Substitutions in a nanobody against proteic killer suppression protein

The target was bacterial proteic killer suppression protein: MELRFKNSKIKKQCEDPKRAQRDFGLRMGTVLTQRVAELWAATCLLDIKFISAARLHRLKGDRKYQYAVDLVNPYRLVFEPLLQDGVEIWDLDRIDIIRIEQVVNYHGK

The starting nanobody, numbered sequentially along its chain, was: QLQLVESGGGLVQAGGSMRLSCAASRNIAGLIMGWHRQAPGKQRELVAKIFNRLTSYADSVKGRFTISRDNTKNTVYLQMNSLKVEDTAVYYCAAQLSLLSFDYWGQGTQVTVSS

Modelled complex:
Amino acid sequence: MELRFKNSKIKKQCEDPKRAQRDFGLRMGTVLTQRVAELWAATCLLDIKFISAARLHRLKGDRKYQYAVDLVNPYRLVFEPLLQDGVEIWDLDRIDIIRIEQVVNYHGK
Amino acid sequence: QLQLVESGGGLVQAGGSMRLSCAASRNIAGLIMGWHRQAPGKQRELVAKIFNRLTSYADSVKGRFTISRDNTKNTVYLQMNSLKVEDTAVYYCAAQLSLLSFDYWGQGTQVTVSS
């Protein structure tokens, strides 16, 4: 997919495995690099749904226009789809541009 | 160092099929692999990419070309079906260590599609 980034910090963390490992440690940096490579190589967001380890899910509340994939529990990678005209947020097979937002810590489920 | 060697190019009639191979000198598991092409007088363009089971294609080849790999042979393939004259180009295999750029390139193999 086409990848965009909220800011230069998250862009460098996603693009450079050494920066990812420096900022998040070996295990989480490695998983982040793998998730980003998956997002890059996929045709559309539907392809990510079939990666069981990624656990693609839509966020709720203030982030209802965003999706997340799992990193190392309880951390997730949050991104926002860029919807072209006539594309709904649930049209996973038609989402092919995303903006990576941040790594977040979610407690609970 | 990673070395990439393409093979399988040649002359084919429009509507025909051809399979390109890219042999890697070492393990390619965990790398993003891709095929690029450069037609005469044009810029090199990404045709297809693969990471694990994930694939994507340029719009011009979608539904006609299939990228695949065999990690036991360290080989990447491009199956090209329903070939058109506009598919005539030098085809390059490439590997990407990071999202910054493709870092390793083969020498290319010529594909010529005749009408």

All structures and outcomes here came from computed predictions rather than measurements.

The first variant changed S to L at position 98, in CDR3. Engineered into the starting design, the initial reference, this substitution greatly loosened predicted binding. S98 had only grazed target E15, and leucine grazed E15 and P17. Next door, binder L99 traded target W40 for T33 and A37, suggesting that the added bulk displaced a useful contact.

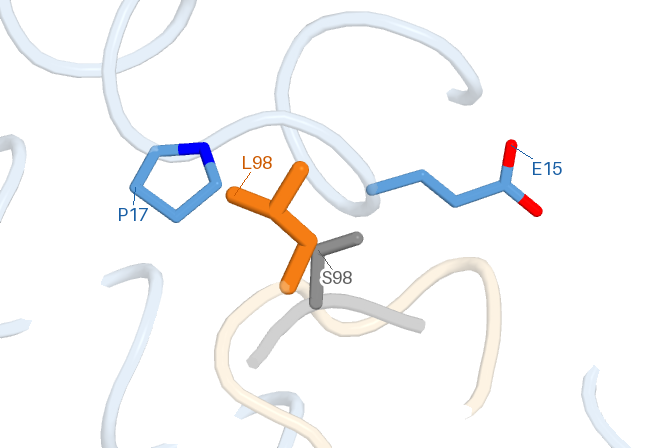
S to L at position 98 near target E15 and P17, with the old side chain gray, the new one orange and target residues blue. The close-ups each come from a single predicted structure, whose polar contacts are dashed; the description keeps to bonds found in a majority of the models.

With K to V at position 49, in CDR2, the modelled interaction suffered badly. Lysine had rested against target W40 and A41 and hydrogen-bonded to the W40 backbone. Valine touched both residues, but its side chain could not donate that bond. The pose shifted, and binder S56 lost contact with target T43.

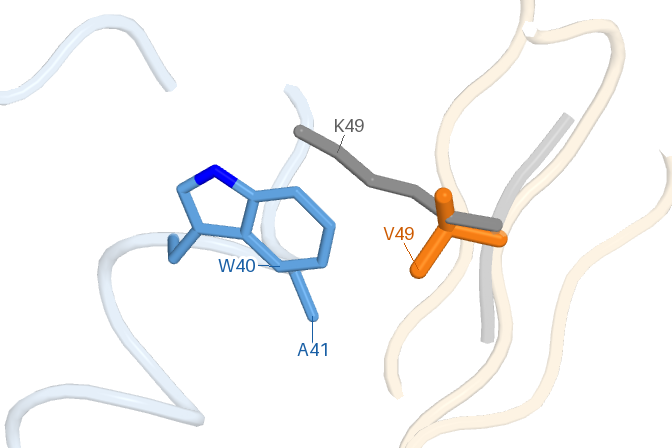
K to V at position 49, beside target W40 and A41.

I to K at position 32, in CDR1, was predicted to come out far behind the reference. Isoleucine had lain against A37 and W40 on a target helix, whereas the variant could not be placed reliably. This nonpolar patch probably offered nothing to offset burying a charge.

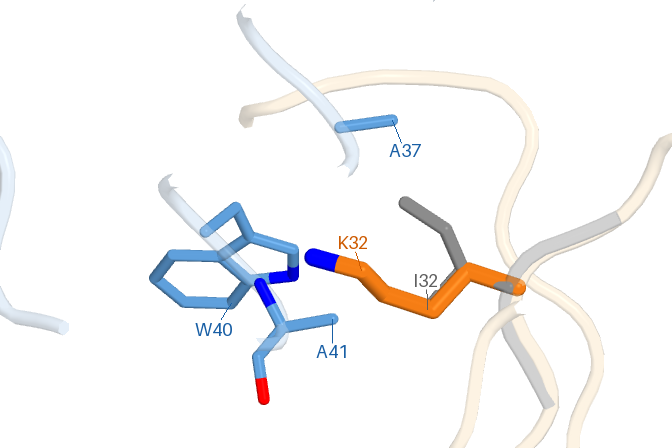
I to K at position 32, overlaid on the reference pose with target A37, W40 and A41.

For S to G at position 56, in CDR2, computed affinity declined. Serine had hydrogen-bonded to the backbone of target A41 and leaned on T43. Glycine, lacking the hydroxyl, merely brushed both, and a new contact between binder S98 and target P17 evidently did not compensate.

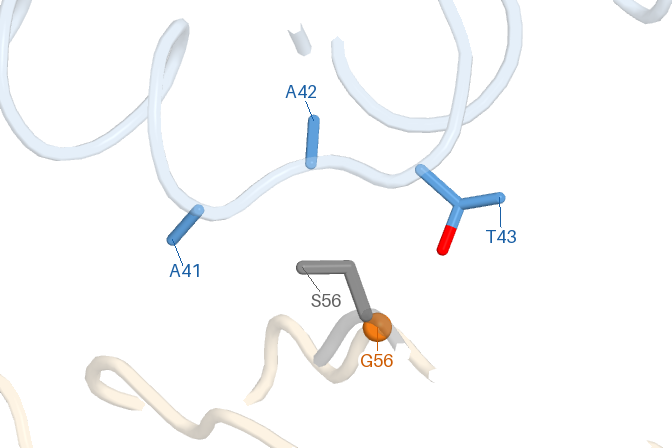
S to G at position 56, beside target A41, A42 and T43.

Given S to T at position 56, the nanobody was expected to bind much less readily. Threonine hydrogen-bonded to the backbones of both target A41 and T43, so the contacts did not explain the loss. Its extra methyl group may have fitted poorly so near the target's main chain.

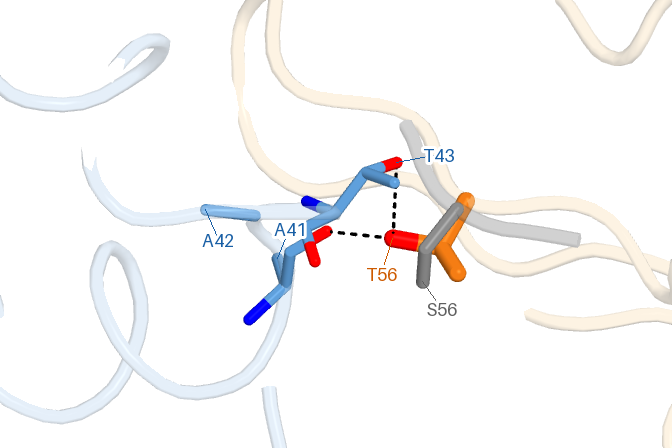
S to T at position 56, beside target A41, A42 and T43.

For F to W at position 102, in CDR3, predicted affinity improved, and this variant became the reference. Neither ring touched the target consistently, leaving the gain unexplained by contacts. The larger ring might have helped support the loop.

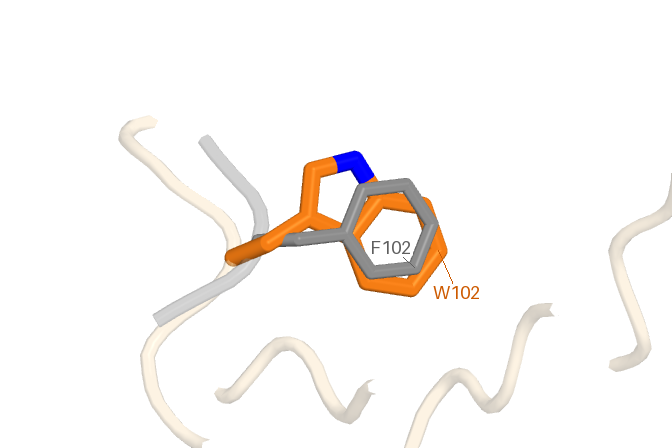
F to W at position 102, with no target residue near enough to draw.

Built into this reference, Q to M at position 96, in CDR3, weakened predicted binding. Glutamine's hydrogen bond to target W40 gave way to nonpolar contact, and binder L46 and W102 also met W40. In this setting, the added packing apparently did not repay the lost bond.

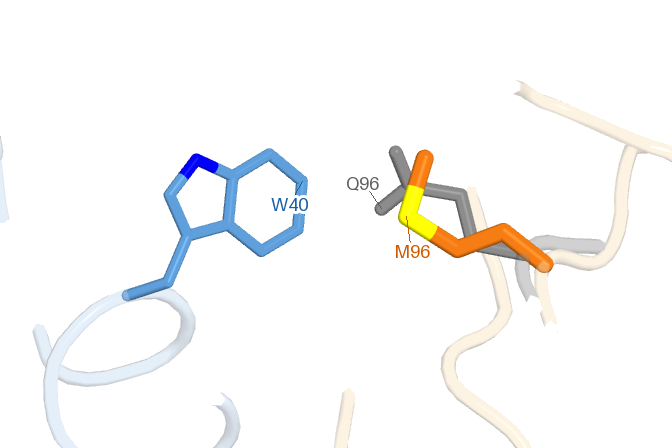
Q to M at position 96, beside target W40.

With S to G at position 98, the modelled interaction benefited. In the reference, serine had rested on target P17, while glycine only skimmed E15 and P17. Since direct contact did not grow, glycine's backbone freedom may have let CDR3 settle more comfortably. The reference now carried G98 and W102.

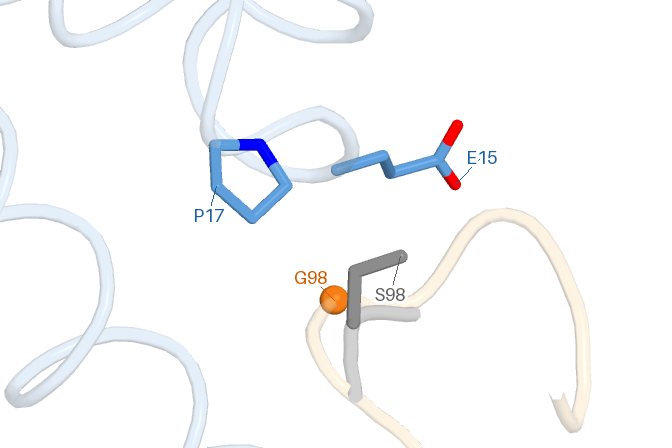
S to G at position 98, near target E15 and P17.

S to L at position 56 was predicted to fall far behind the reference. Serine had bonded to the backbone of target A41 through both its own backbone and its hydroxyl. Leucine yielded no dependable pose, plausibly because it was too large for this close, polar approach.

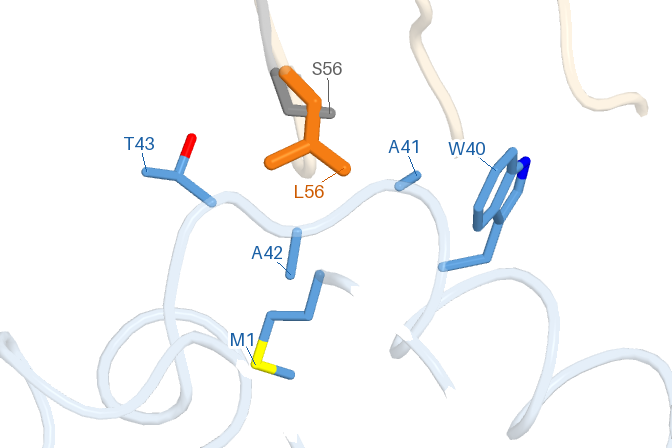
S to L at position 56, overlaid on the reference pose with target M1, W40, A41, A42 and T43.

When S to G at position 56 was tried in the current reference, computed affinity declined. Both hydrogen bonds to target A41 disappeared, as did the bond from binder Q96 to target W40. Binder L97 and W102 gained contacts with target P17 and W40, respectively, but these seemed a poor exchange.

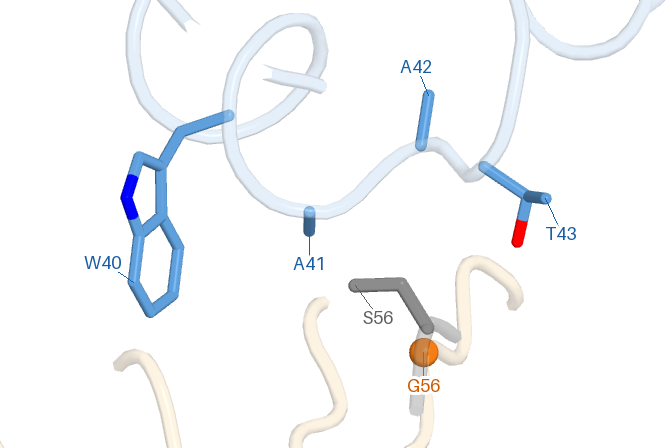
S to G at position 56, beside target W40, A41, A42 and T43.

Carrying G to P at position 98, the nanobody was expected to bind far less readily. Proline grazed target E15 and P17 just as glycine had. However, backbone hydrogen bonds from binder L99 to target E15 and binder S56 to target A41 were lost, and binder L100 left target D16. Proline's rigid ring probably distorted the loop.

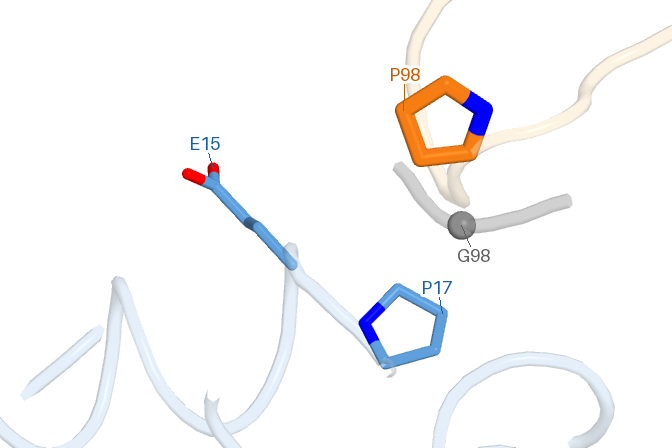
G to P at position 98, near target E15 and P17.

For L to F at position 54, in CDR2, predicted affinity was severely compromised. Leucine had nestled among target E38, A41, A42, D47 and I51. With phenylalanine the nanobody's placement became uncertain, suggesting that this pocket could not take a broad, flat ring.

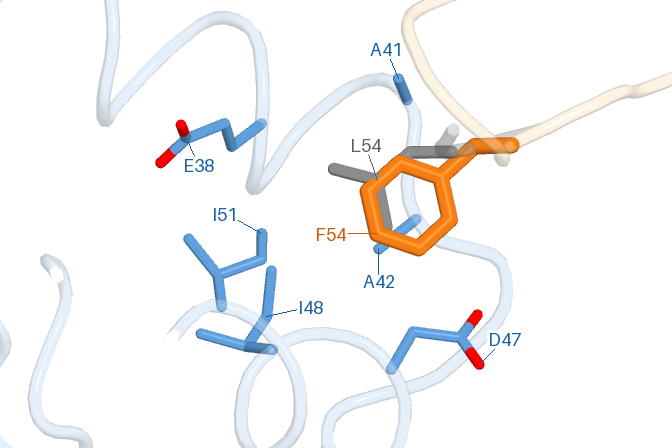
L to F at position 54, among target E38, A41, A42, D47, I48 and I51.

Introduced into the reference, R to P at position 53, in CDR2, loosened predicted binding. Arginine had made no lasting target contact, whereas proline reached target I51. The contacts therefore did not account for the decline, though proline may have strained the turn next to binder L54.

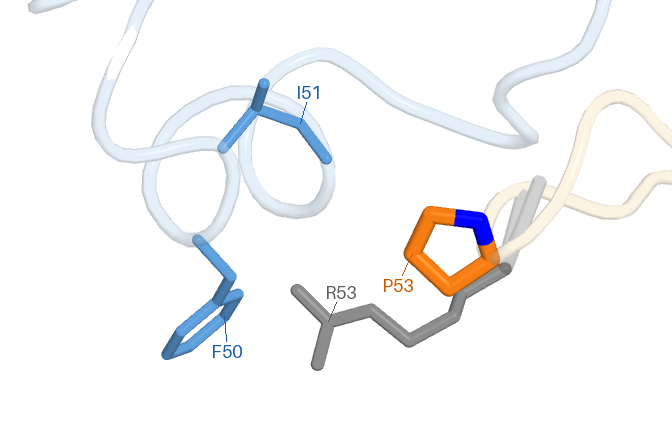
R to P at position 53, near target F50 and I51.

With Q to Y at position 96, the modelled interaction suffered greatly. Tyrosine pressed against target W40 without glutamine's hydrogen bond. Binder F51 and L100 gained contacts, but binder L54 lost target A42, binder L99 lost target V36, and binder S56 lost its backbone-to-backbone bond with target A41. The bulky ring seemed to unsettle both loops.

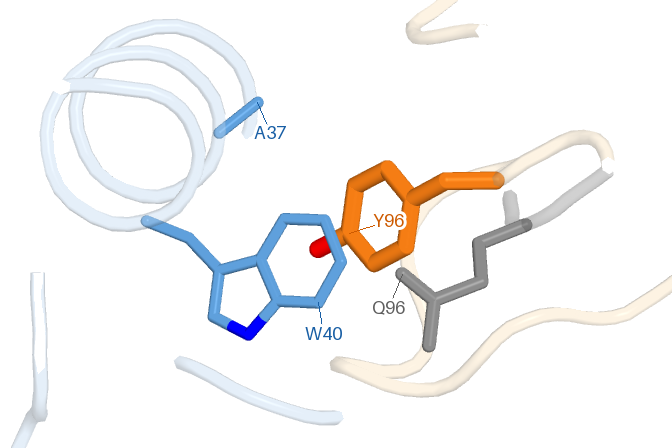
Q to Y at position 96, beside target A37 and W40.

K to L at position 49 was predicted to trail the reference by a wide margin. Lysine had combined packing on target W40 and A41 with a bond to the W40 backbone, while leucine gave no trustworthy pose. Together with the valine variant, this suggested that hydrocarbon alone could not replace lysine's long reach and amino group.

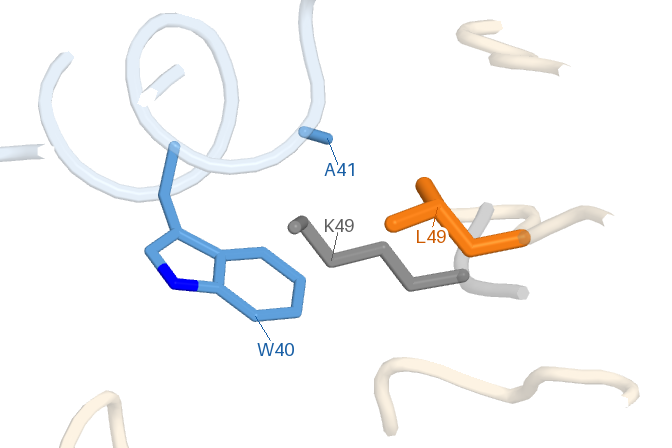
K to L at position 49, beside target W40 and A41.

For L to P at position 99, in CDR3, computed affinity dropped steeply. Proline kept leucine's contacts with target E15, V36 and W40 and added A37, but the backbone hydrogen bond to E15 vanished, consistent with proline having no amide hydrogen. Binder L100 also exchanged target D16 for F5 and W40. The bond and loop shape likely mattered more than extra packing.

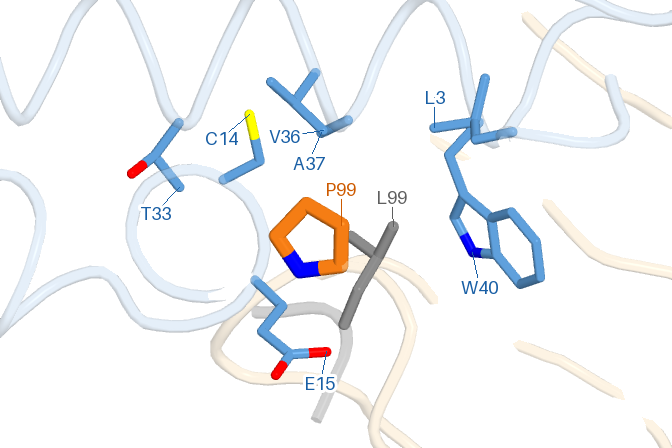
L to P at position 99, among target residues including E15, V36, A37 and W40.

Given Q to M at position 96, now alongside G98, the nanobody was expected to bind more readily, and the substitution was kept. As before, methionine replaced the hydrogen bond to target W40 with packing, joined by binder framework residue L46 and by W102. This time binder L97 also met target P17. Only position 98 distinguished the two methionine variants, so glycine may have let the loop accommodate this nonpolar cluster.

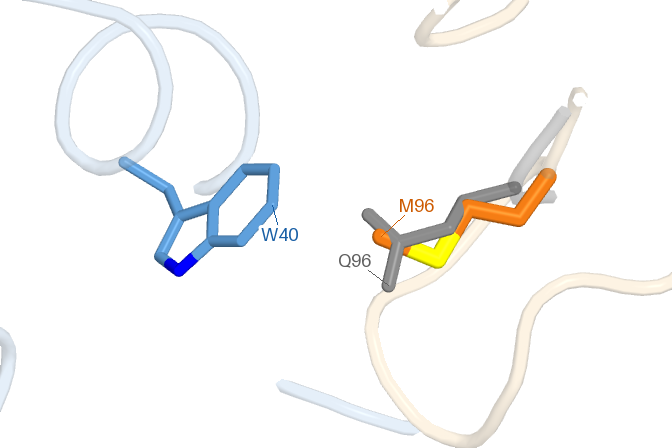
Q to M at position 96, beside target W40.

The best design combined M96, G98 and W102, had a confidently modelled interface, and was predicted to bind far better than the start: QLQLVESGGGLVQAGGSMRLSCAASRNIAGLIMGWHRQAPGKQRELVAKIFNRLTSYADSVKGRFTISRDNTKNTVYLQMNSLKVEDTAVYYCAAMLGLLSWDYWGQGTQVTVSS

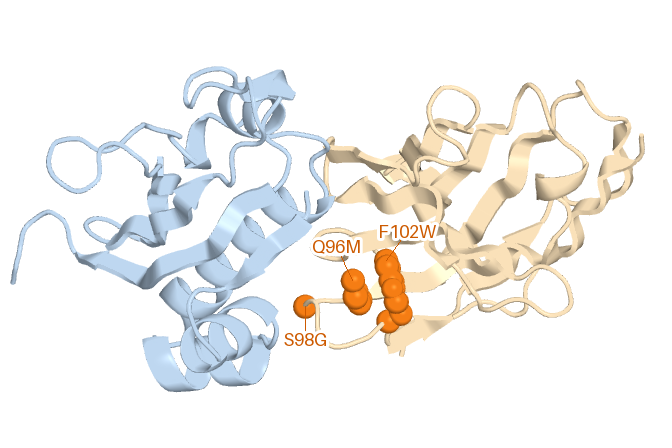
The final complex, with the target pale blue, the binder pale orange and side chains that differ from the start as orange spheres.

Overall, the predictions favored a binder that surrounded target W40 with nonpolar side chains, here I32, L46, M96, L99 and W102, while binder F51 lay along target Q34, A37 and E38 and leucine at 54 filled the neighboring pocket. They also favored hydrogen bonds to the target's backbone: from lysine at 49 to W40, from a small serine at 56 to A41, and from the main chain of L99 and L100 to E15. Glycine was preferred at 98, and methionine at 96 helped only in its company, so a rejected substitution could merit another try after a nearby change.

The predictions disfavored lysine at 32, nonpolar replacements at 49, aromatic rings at 54 or 96, leucine at 98, every tested departure from serine at 56, and proline at 53, 98 or 99. Extra contacts alone were a poor guide, especially when they came at the cost of bonds to the target's backbone.